# Shaping a minibinder for MraZ

The starting design is an 89-residue helical minibinder set against the transcriptional regulator MraZ.

Target: MNRFLSNATNRIDAKGRVSVPAAFRSVLTERNIQELYCFQDFVFPAISVGGLDLLDRFERQIAADDPFSPAANQMSLLIHGGGVFVRLDAEGRLMVTDFIRDFTGITNEVTFVGRADHFQLWQPEAFQALQAQAREERKLAGRRSE

Starting design: SSEEEIMERAKRIAERLLEVVKDPEDRRYAERMVRNAARMIDPAVRLLYLIIAIPVVIILARKRGRGGDEVVRRLEELLEELEELKREL

Backbone model:
Amino acid sequence: MNRFLSNATNRIDAKGRVSVPAAFRSVLTERNIQELYCFQDFVFPAISVGGLDLLDRFERQIAADDPFSPAANQMSLLIHGGGVFVRLDAEGRLMVTDFIRDFTGITNEVTFVGRADHFQLWQPEAFQALQAQAREERKLAGRRSE
Amino acid sequence: SSEEEIMERAKRIAERLLEVVKDPEDRRYAERMVRNAARMIDPAVRLLYLIIAIPVVIILARKRGRGGDEVVRRLEELLEELEELKREL
């Protein structure tokens, strides 16, 4: 598997670490990703996590859009200027730092969400709220079609 | 612009959200999300942050057993206002 798919929720341990799901660790190994880059997502209230090839994708997207727009500038500031490198420990655990906690509101559990070429760290209730909001929008769109 | 008017209305809704939430832990979460939303230049992203924050506050308040029905009802009214604002965008 070469894509981050699905989601899983794990508890933060007493040392402030959380296990990255085994399926996601397998993707990291297959893609030879040694260092992870974490940054505040521009769209969702989540931390995005990926290898440096993820930055290449965002850089190409910024160049294709209006690179001088305020939104493009903010995207670059959050991704390039605001991110931090993290390493998994030997047992595949991620430290849930204040950088992550302060942005997401994570306290005792982390929901890992696959985004194909990267994954995200969510406060579990926020991800539930996003899914509920998406289901409600589909219902309203379906009614208008009828 | 109509986007500026929508964002000013969103700001007032966020202020009302913070007035409704009294529990210190729930308030810290709400303040964090309001601050994060205000930093986003894209109006749709700013609204999304607020639209997610309210259900989270409701869930957290209910887990503590102190999210009274009146607080939840007022939060649900604010959520409906935000969703209408998003549709105007």
């Amino acid at each position: 598997m070469n894509r981050f798919l699905s989601n899983a929720t794990n508890r933060i341990d007493a040392k402030g670490r959380v296990s990255v799901p085994a399926a996601f660790r397998s993707v990291l190994t297959e893609r030879n990703i040694q260092e992870l880059y974490c940054f505040q997502d521009f769209v969702f209230p989540a931390i995005s996590v990926g290898g440096l090839d993820l930055l290449d994708r965002f850089e190409r997207q910024i160049a294709a859009d209006d690179p001088f727009s305020p939104a493009a500038n903010q995207m670059s500031l959050l991704i390039h200027g605001g991110g931090v490198f993290v390493r998994l420990d030997a047992e595949g655990r991620l430290m849930v730092t204040d950088f992550i906690r302060d942005f997401t509101g994570i306290t005792n559990e982390v929901t890992f969400v696959g985004r194909a070429d990267h994954f995200q760290l969510w406060q579990p209730e926020a991800f539930q709220a996003l899914q509920a909001q998406a289901r409600e929008e589909r219902k309203l769109a379906g009614r208008r079609s009828e | 612009s109509s986007e500026e008017e929508i964002m000013e209305r969103a700001k007032r809704i966020a202020e009302r959200l913070l007035e409704v939430v009294k529990d210190p832990e729930d308030r810290r979460y709400a303040e964090r999300m309001v601050r994060n939303a205000a930093r986003m230049i894209d109006p749709a992203v700013r609204l999304l942050y607020l639209i997610i924050a309210i259900p989270v506050v409701i869930i957290l308040a209910r887990k503590r057993g102190r999210g009274g029905d009146e607080v939840v009802r007022r939060l649900e009214e604010l959520l409906e206002e935000l969703e209408e604002l998003k549709r105007e965008l």

The binder's second helix lies along target residues Asp102, Phe103 and Gly105, and the following loop reaches Pro70 and Gln74. Its third helix covers the target's hydrophobic Val43, Phe44 and Pro45, then continues past Glu125 and Ala126. Throughout, three-letter names denote target residues, while binder residues are spelled out.

Every structure and outcome here is a computed prediction, untested by experiment.

## The central patch and its surroundings

What happens on changing tyrosine 29 to asparagine, arginine 39 to valine, valine 45 to alanine and leucine 60 to aspartate? The originals contact Gly105, Gln74, Val43 and Glu125, respectively. This candidate comes out far behind the start in the prediction. Alanine still meets Val43, but the other positions largely let go, and those combined losses probably matter.

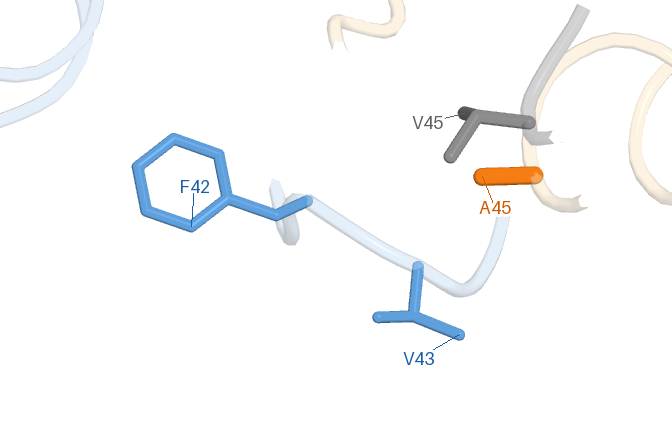
Valine 45 to alanine near target Phe42 and Val43, with the old side chain gray, the new one orange and target residues blue. These views use one predicted model apiece and draw its polar contacts as dashes; some don't hold up in repeat predictions, and the text doesn't count them.

How about asparagine 36 to tyrosine, isoleucine 41 to leucine, aspartate 42 to phenylalanine and glutamate 83 to aspartate? Asparagine hydrogen-bonds to the Phe103 backbone, isoleucine rests on Pro70 and Gln74, and the two acids graze Phe42 and Gln133, respectively. The predicted effect is negative. Leucine and phenylalanine both reach Ala71, but tyrosine loses the hydrogen bond, which added packing may not repay.

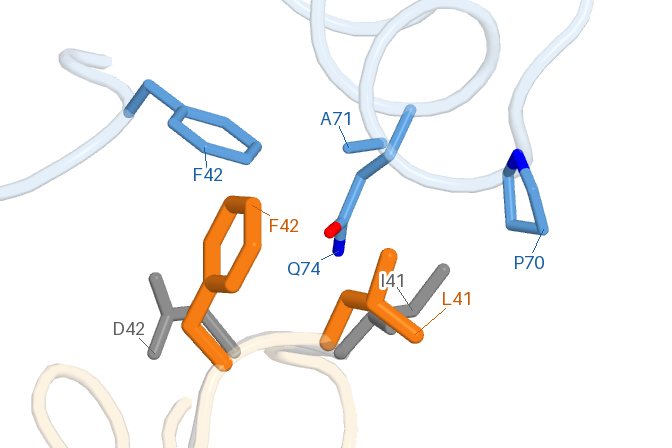
Isoleucine 41 to leucine and aspartate 42 to phenylalanine, with target Phe42, Pro70, Ala71 and Gln74.

What follows from methionine 40 to tryptophan, isoleucine 52 to phenylalanine, valine 56 to isoleucine and lysine 63 to glutamate? Methionine touches Phe42 and Leu78, isoleucine sits among Pro45, Trp122, Ala126 and Leu130, and valine and lysine meet Glu125. The set is predicted to diminish binding greatly. No reliable complex emerges, perhaps because the larger side chains crowd the interface.

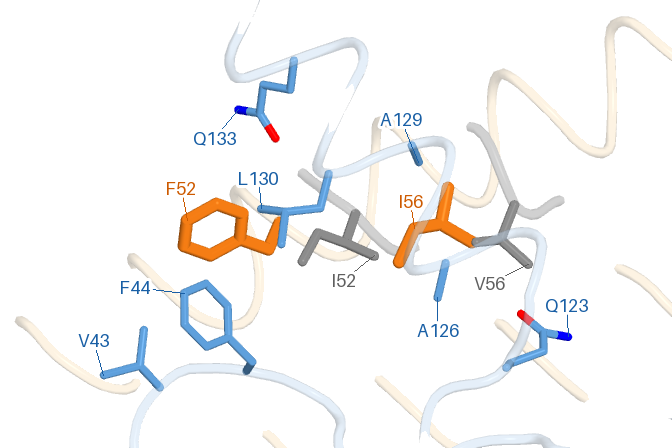
Isoleucine 52 to phenylalanine and valine 56 to isoleucine, near target Ala126, Ala129 and Leu130.

Does glutamate 80 to arginine matter, at a fourth-helix position with no lasting target contact? It comes out ahead in the prediction and is carried forward. Arginine makes no lasting contact either, so the contacts leave this gain unexplained.

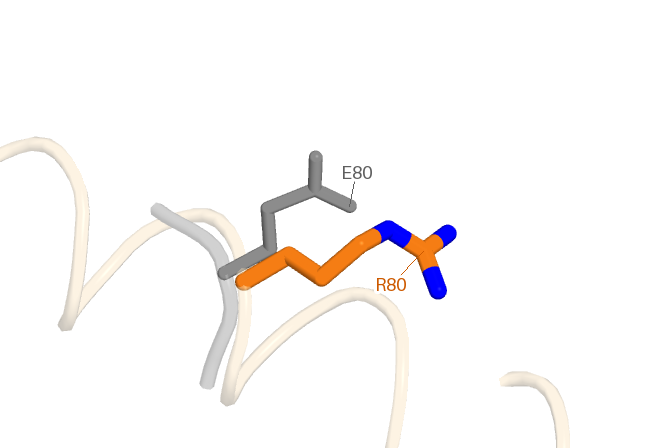
Glutamate 80 to arginine, with no target residue near enough to draw.

What about arginine 39 to threonine, where the binder's backbone hydrogen-bonds to Gln74? The predicted effect is strongly negative against the best design so far. The binder has no dependable placement. Threonine branches at its beta carbon, next to the backbone, and may unsettle the helix end that presents this bond.

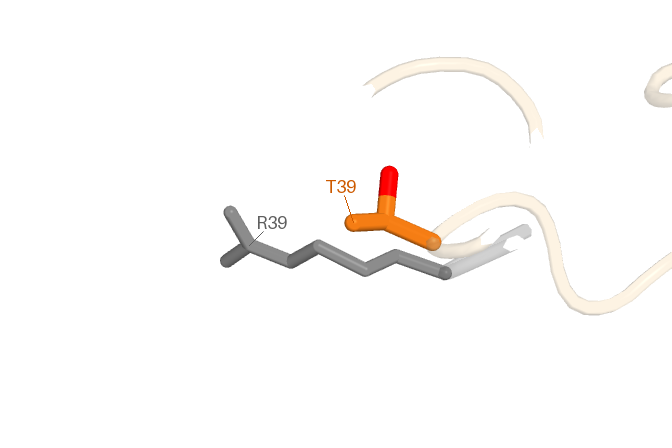
Arginine 39 to threonine, overlaid on the earlier design's pose, with no target residue near enough to draw.

How do arginine 28 to histidine, tyrosine 49 to tryptophan and lysine 86 to alanine fare? Arginine has no stable partner, tyrosine lies against Phe44, Pro45 and Phe103, and lysine pairs with Glu137. Together they are predicted to boost binding, and all three are kept. Tryptophan retains the packing and hydrogen-bonds to the backbone of Val43 instead of Phe44, while histidine and alanine stay free. The broader ring plausibly suits this hydrophobic patch, though its contribution is not isolated.

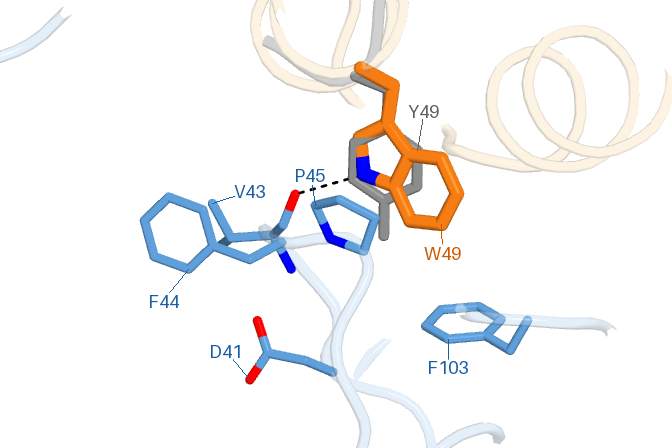
Tyrosine 49 to tryptophan among target Val43, Phe44, Pro45 and Phe103.

What comes of tyrosine 29 to phenylalanine, isoleucine 52 to threonine, leucine 60 to arginine and glutamate 83 to leucine? Tyrosine meets Gly105, isoleucine Pro45 and Ala126, and leucine Glu125, while glutamate brushes Gln133. The candidate falls far behind in the prediction, with no trustworthy arrangement. A polar threonine on a nonpolar surface is one possible cause.

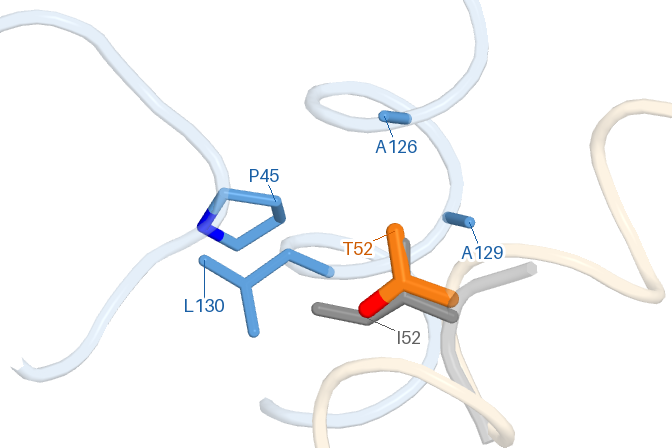
Isoleucine 52 to threonine beside target Pro45, Ala126, Ala129 and Leu130.

And isoleucine 41 to leucine, valine 45 to isoleucine and tryptophan 49 to glutamine? The first covers Pro70 and Gln74, the second Val43, and the third Phe44, Pro45 and Phe103. Predicted binding diminishes sharply. Positions 41 and 45 hold their contacts, and glutamine keeps the bond to Val43 but loses the ring's packing. This suggests that the hydrogen bond cannot substitute for an aromatic surface.

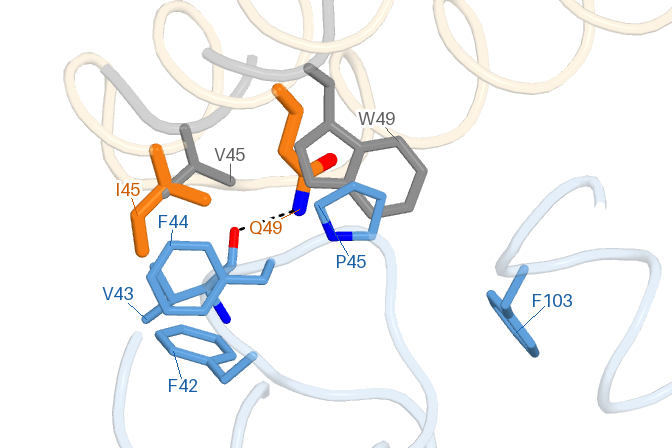
Tryptophan 49 to glutamine and valine 45 to isoleucine, with target Val43, Phe44, Pro45 and Phe103.

## The flanks at Gln74 and Glu125

What is the effect of asparagine 36 to serine, arginine 39 to serine, valine 56 to phenylalanine and isoleucine 59 to proline? Asparagine bonds to the Asp102 and Phe103 backbones, arginine's backbone bonds to Gln74, and the other two lean on Glu125. The prediction is heavily negative and leaves the binder's position uncertain. Proline may disrupt the third helix, although any of the four could contribute.

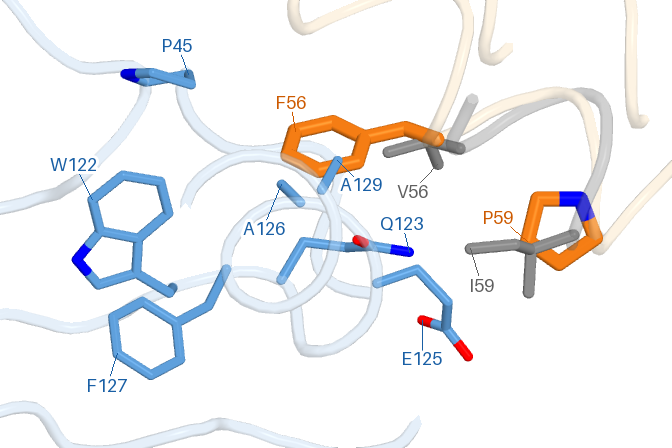
Valine 56 to phenylalanine and isoleucine 59 to proline, overlaid on the earlier pose near target Glu125, Ala126 and Ala129.

Where do asparagine 36 to threonine, isoleucine 52 to alanine and glutamate 83 to isoleucine lead? These positions supply bonds to Asp102 and Phe103, packing against Pro45 and Ala126, and a faint touch on Gln133. The candidate lands far behind in the prediction, without a convincing fit. Alanine may leave a hollow, and threonine may be too short for asparagine's bonds.

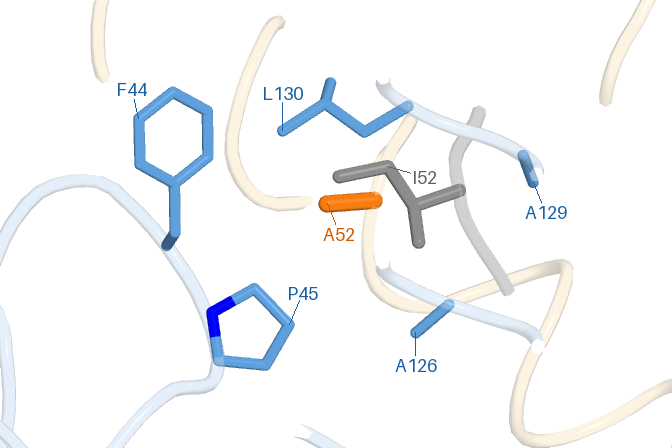
Isoleucine 52 to alanine near target Pro45, Ala126 and Leu130.

How does the design respond to tyrosine 29 to phenylalanine, arginine 39 to histidine, leucine 60 to glutamine and lysine 63 to glutamine? The first two contact Gly105 and Gln74, respectively; leucine rests on Glu125, and lysine forms a salt bridge with it. The replacements are predicted to diminish binding. Phenylalanine adds Gln123 and Ala126, and histidine preserves the backbone bond, but both glutamines only skim Glu125, possibly loosening that flank.

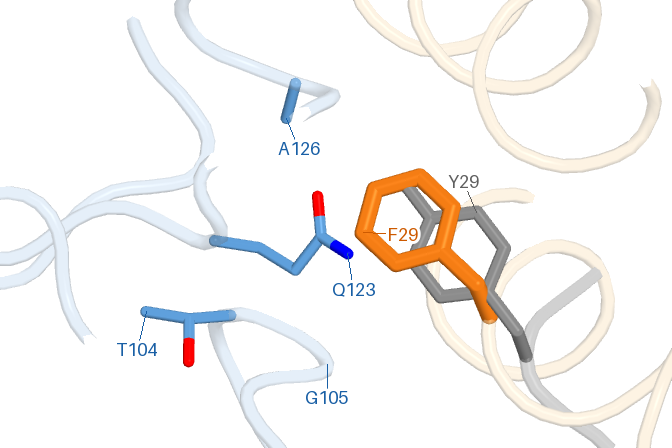
Tyrosine 29 to phenylalanine with target Thr104, Gly105, Gln123 and Ala126.

What does lysine 63 to glutamate do alone, given the lysine's salt bridge to Glu125? The prediction is about level, and lysine stays. Two negative charges now sit close together at little apparent cost, so this bridge probably contributes little.

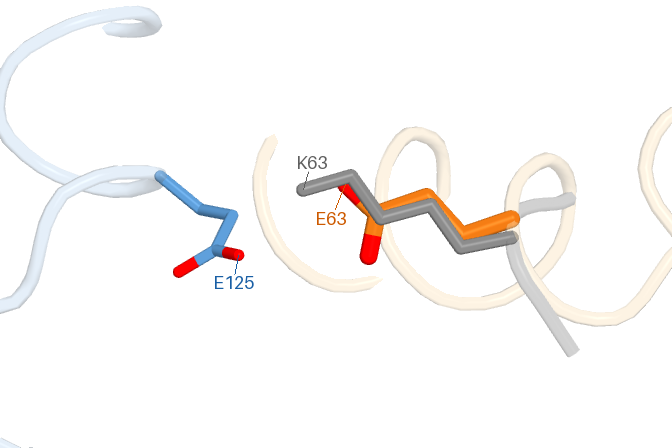
Lysine 63 to glutamate beside target Glu125.

What of arginine 39 to phenylalanine, leucine 48 to isoleucine, leucine 60 to methionine and glutamate 83 to aspartate? The originals meet Gln74, Phe44, Glu125 and, faintly, Gln133. Predicted binding is essentially unchanged, and none is kept. Phenylalanine holds the backbone bond and lies against Gln74 and Leu78, isoleucine stays on Phe44, and aspartate bonds to Gln133. Methionine loses Glu125 and the second helix sheds some contacts, so gains and losses may cancel.

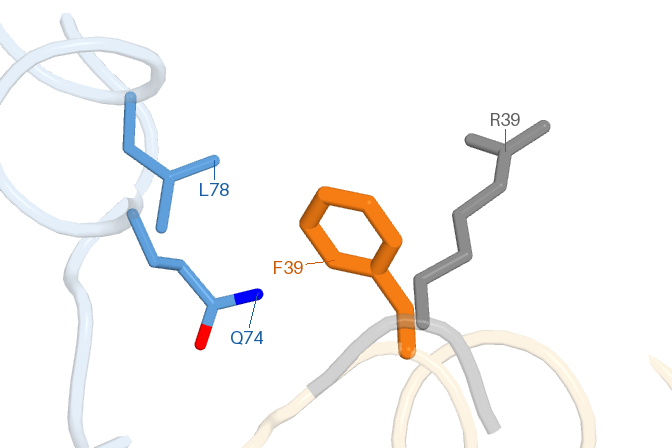
Arginine 39 to phenylalanine beside target Gln74 and Leu78.

## Around Val43

How do tyrosine 29 to phenylalanine, arginine 39 to isoleucine and valine 45 to glutamate turn out, at positions touching Gly105, Gln74 and Val43? Their predicted effect is strongly negative, and no credible docking remains. A charge against Val43 and another beta-branched residue at binder position 39 are both plausible causes.

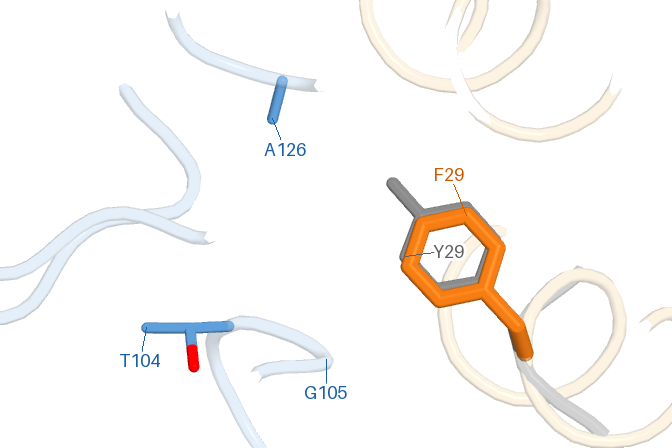
Tyrosine 29 to phenylalanine, overlaid on the earlier pose near target Thr104, Gly105 and Ala126.

What about just valine 45 to tryptophan, where valine nestles against Val43? This comes out far behind in the prediction. Tryptophan touches both Phe42 and Val43, but asparagine 36 loses its hydrogen bonds and methionine 33 leaves Thr104. The bulky ring seems to shift the second helix off its site.

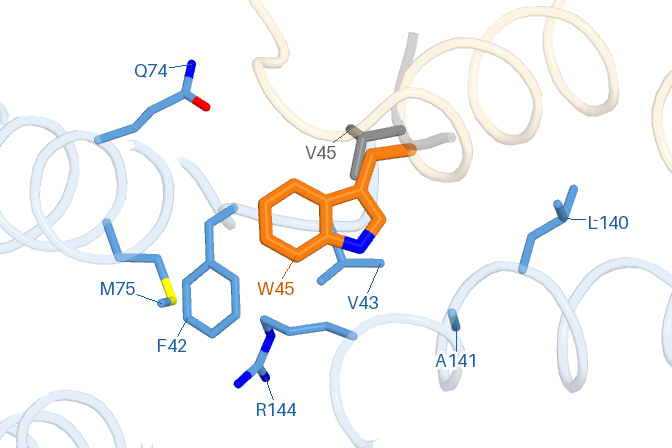
Valine 45 to tryptophan with target Phe42, Val43, Gln74 and Met75.

## Along the helix from Glu125 to Glu137

What results from methionine 7 to lysine, valine 56 to threonine, glutamate 83 to glutamine and alanine 86 to lysine? Valine sits on Glu125 and Ala126, glutamate grazes Gln133, and the others lack stable partners. The predicted effect is positive, and all four join the best design so far. Threonine keeps valine's contacts, glutamine hydrogen-bonds to Gln133, and the restored lysine 86 pairs with Glu137, while lysine 7 stays free. The fourth helix's polar links may explain the gain, though none is tested alone.

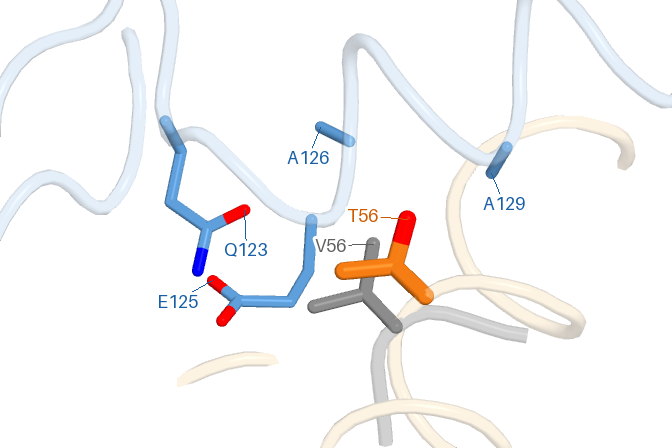
Valine 56 to threonine near target Gln123, Glu125, Ala126 and Ala129.

Does leucine 60 to valine make a difference, where leucine rests on Glu125? The two come out about even in the prediction, and leucine remains. Valine reaches Glu125 too, which probably explains the tie.

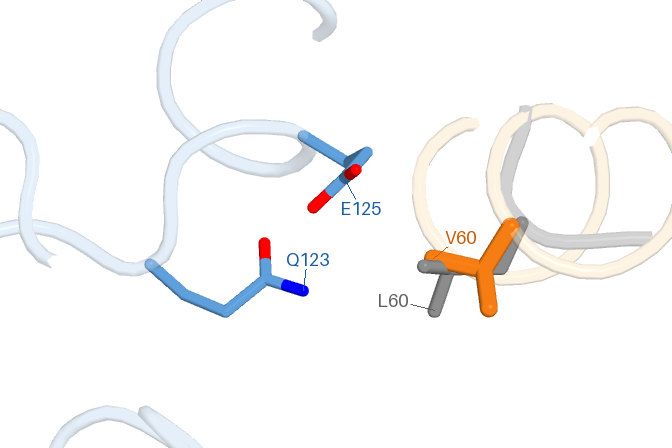
Leucine 60 to valine beside target Gln123 and Glu125.

What happens with arginine 32 to tyrosine, isoleucine 51 to tyrosine, isoleucine 52 to glutamate and leucine 60 to phenylalanine? Arginine bonds to the Arg101 backbone and pairs with Asp102; isoleucine 51 meets Gln133; isoleucine 52 covers Pro45, Ala126 and Leu130; leucine meets Glu125. The set is predicted to diminish binding severely, and the binder cannot be placed reliably. Burying a charge at position 52 is a likely contributor.

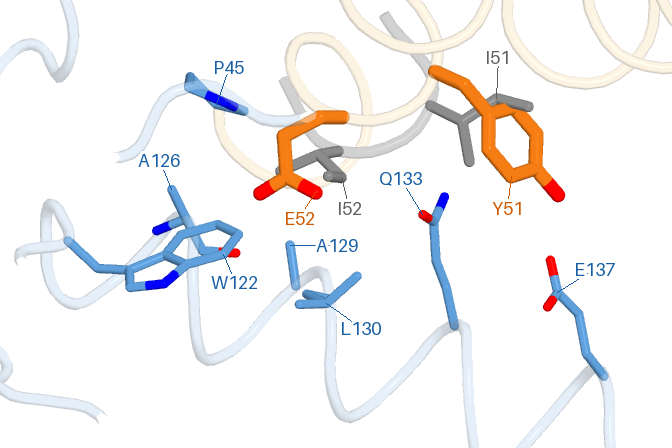
Isoleucine 52 to glutamate and isoleucine 51 to tyrosine, with target Pro45, Ala126, Leu130 and Gln133.

## The whole interface

The best design overall comes out far ahead of the start in the prediction. It carries methionine 7 to lysine, arginine 28 to histidine, tyrosine 49 to tryptophan, valine 56 to threonine, glutamate 80 to arginine and glutamate 83 to glutamine.

Final design: SSEEEIKERAKRIAERLLEVVKDPEDRHYAERMVRNAARMIDPAVRLLWLIIAIPTVIILARKRGRGGDEVVRRLEELLRELQELKREL

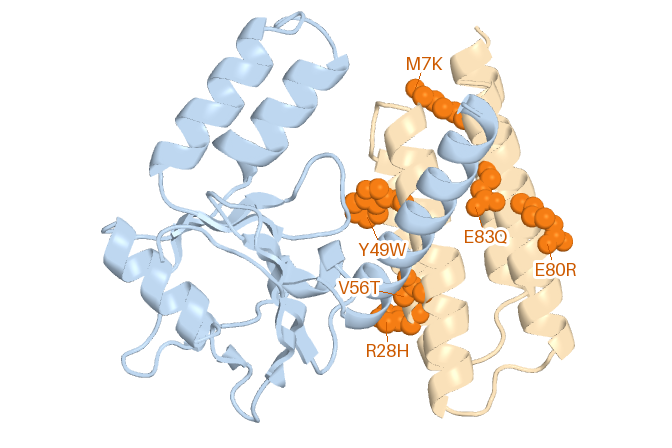
The final complex, with MraZ pale blue, the binder pale orange and side chains that differ from the start as orange spheres.

The predictions favor a hydrophobic center on the binder: a large aromatic at 49 against Phe44, Pro45 and Phe103, a compact valine at 45, and isoleucine at 52. Around it they favor isoleucine 41 on Pro70 and Gln74, arginine 32 and asparagine 36 bonding to the target's backbone, and glutamine 83 and lysine 86 facing Gln133 and Glu137. Most of these preferences are inferred from grouped replacements.

Position 60 accepts a smaller hydrophobic residue, and 63 tolerates charge reversal. The predictions argue against bulk at 45 and threonine at 39 and, less directly, against other beta-branched residues at 39, losing the ring at 49, small, polar or aromatic residues at 52, and proline at 59.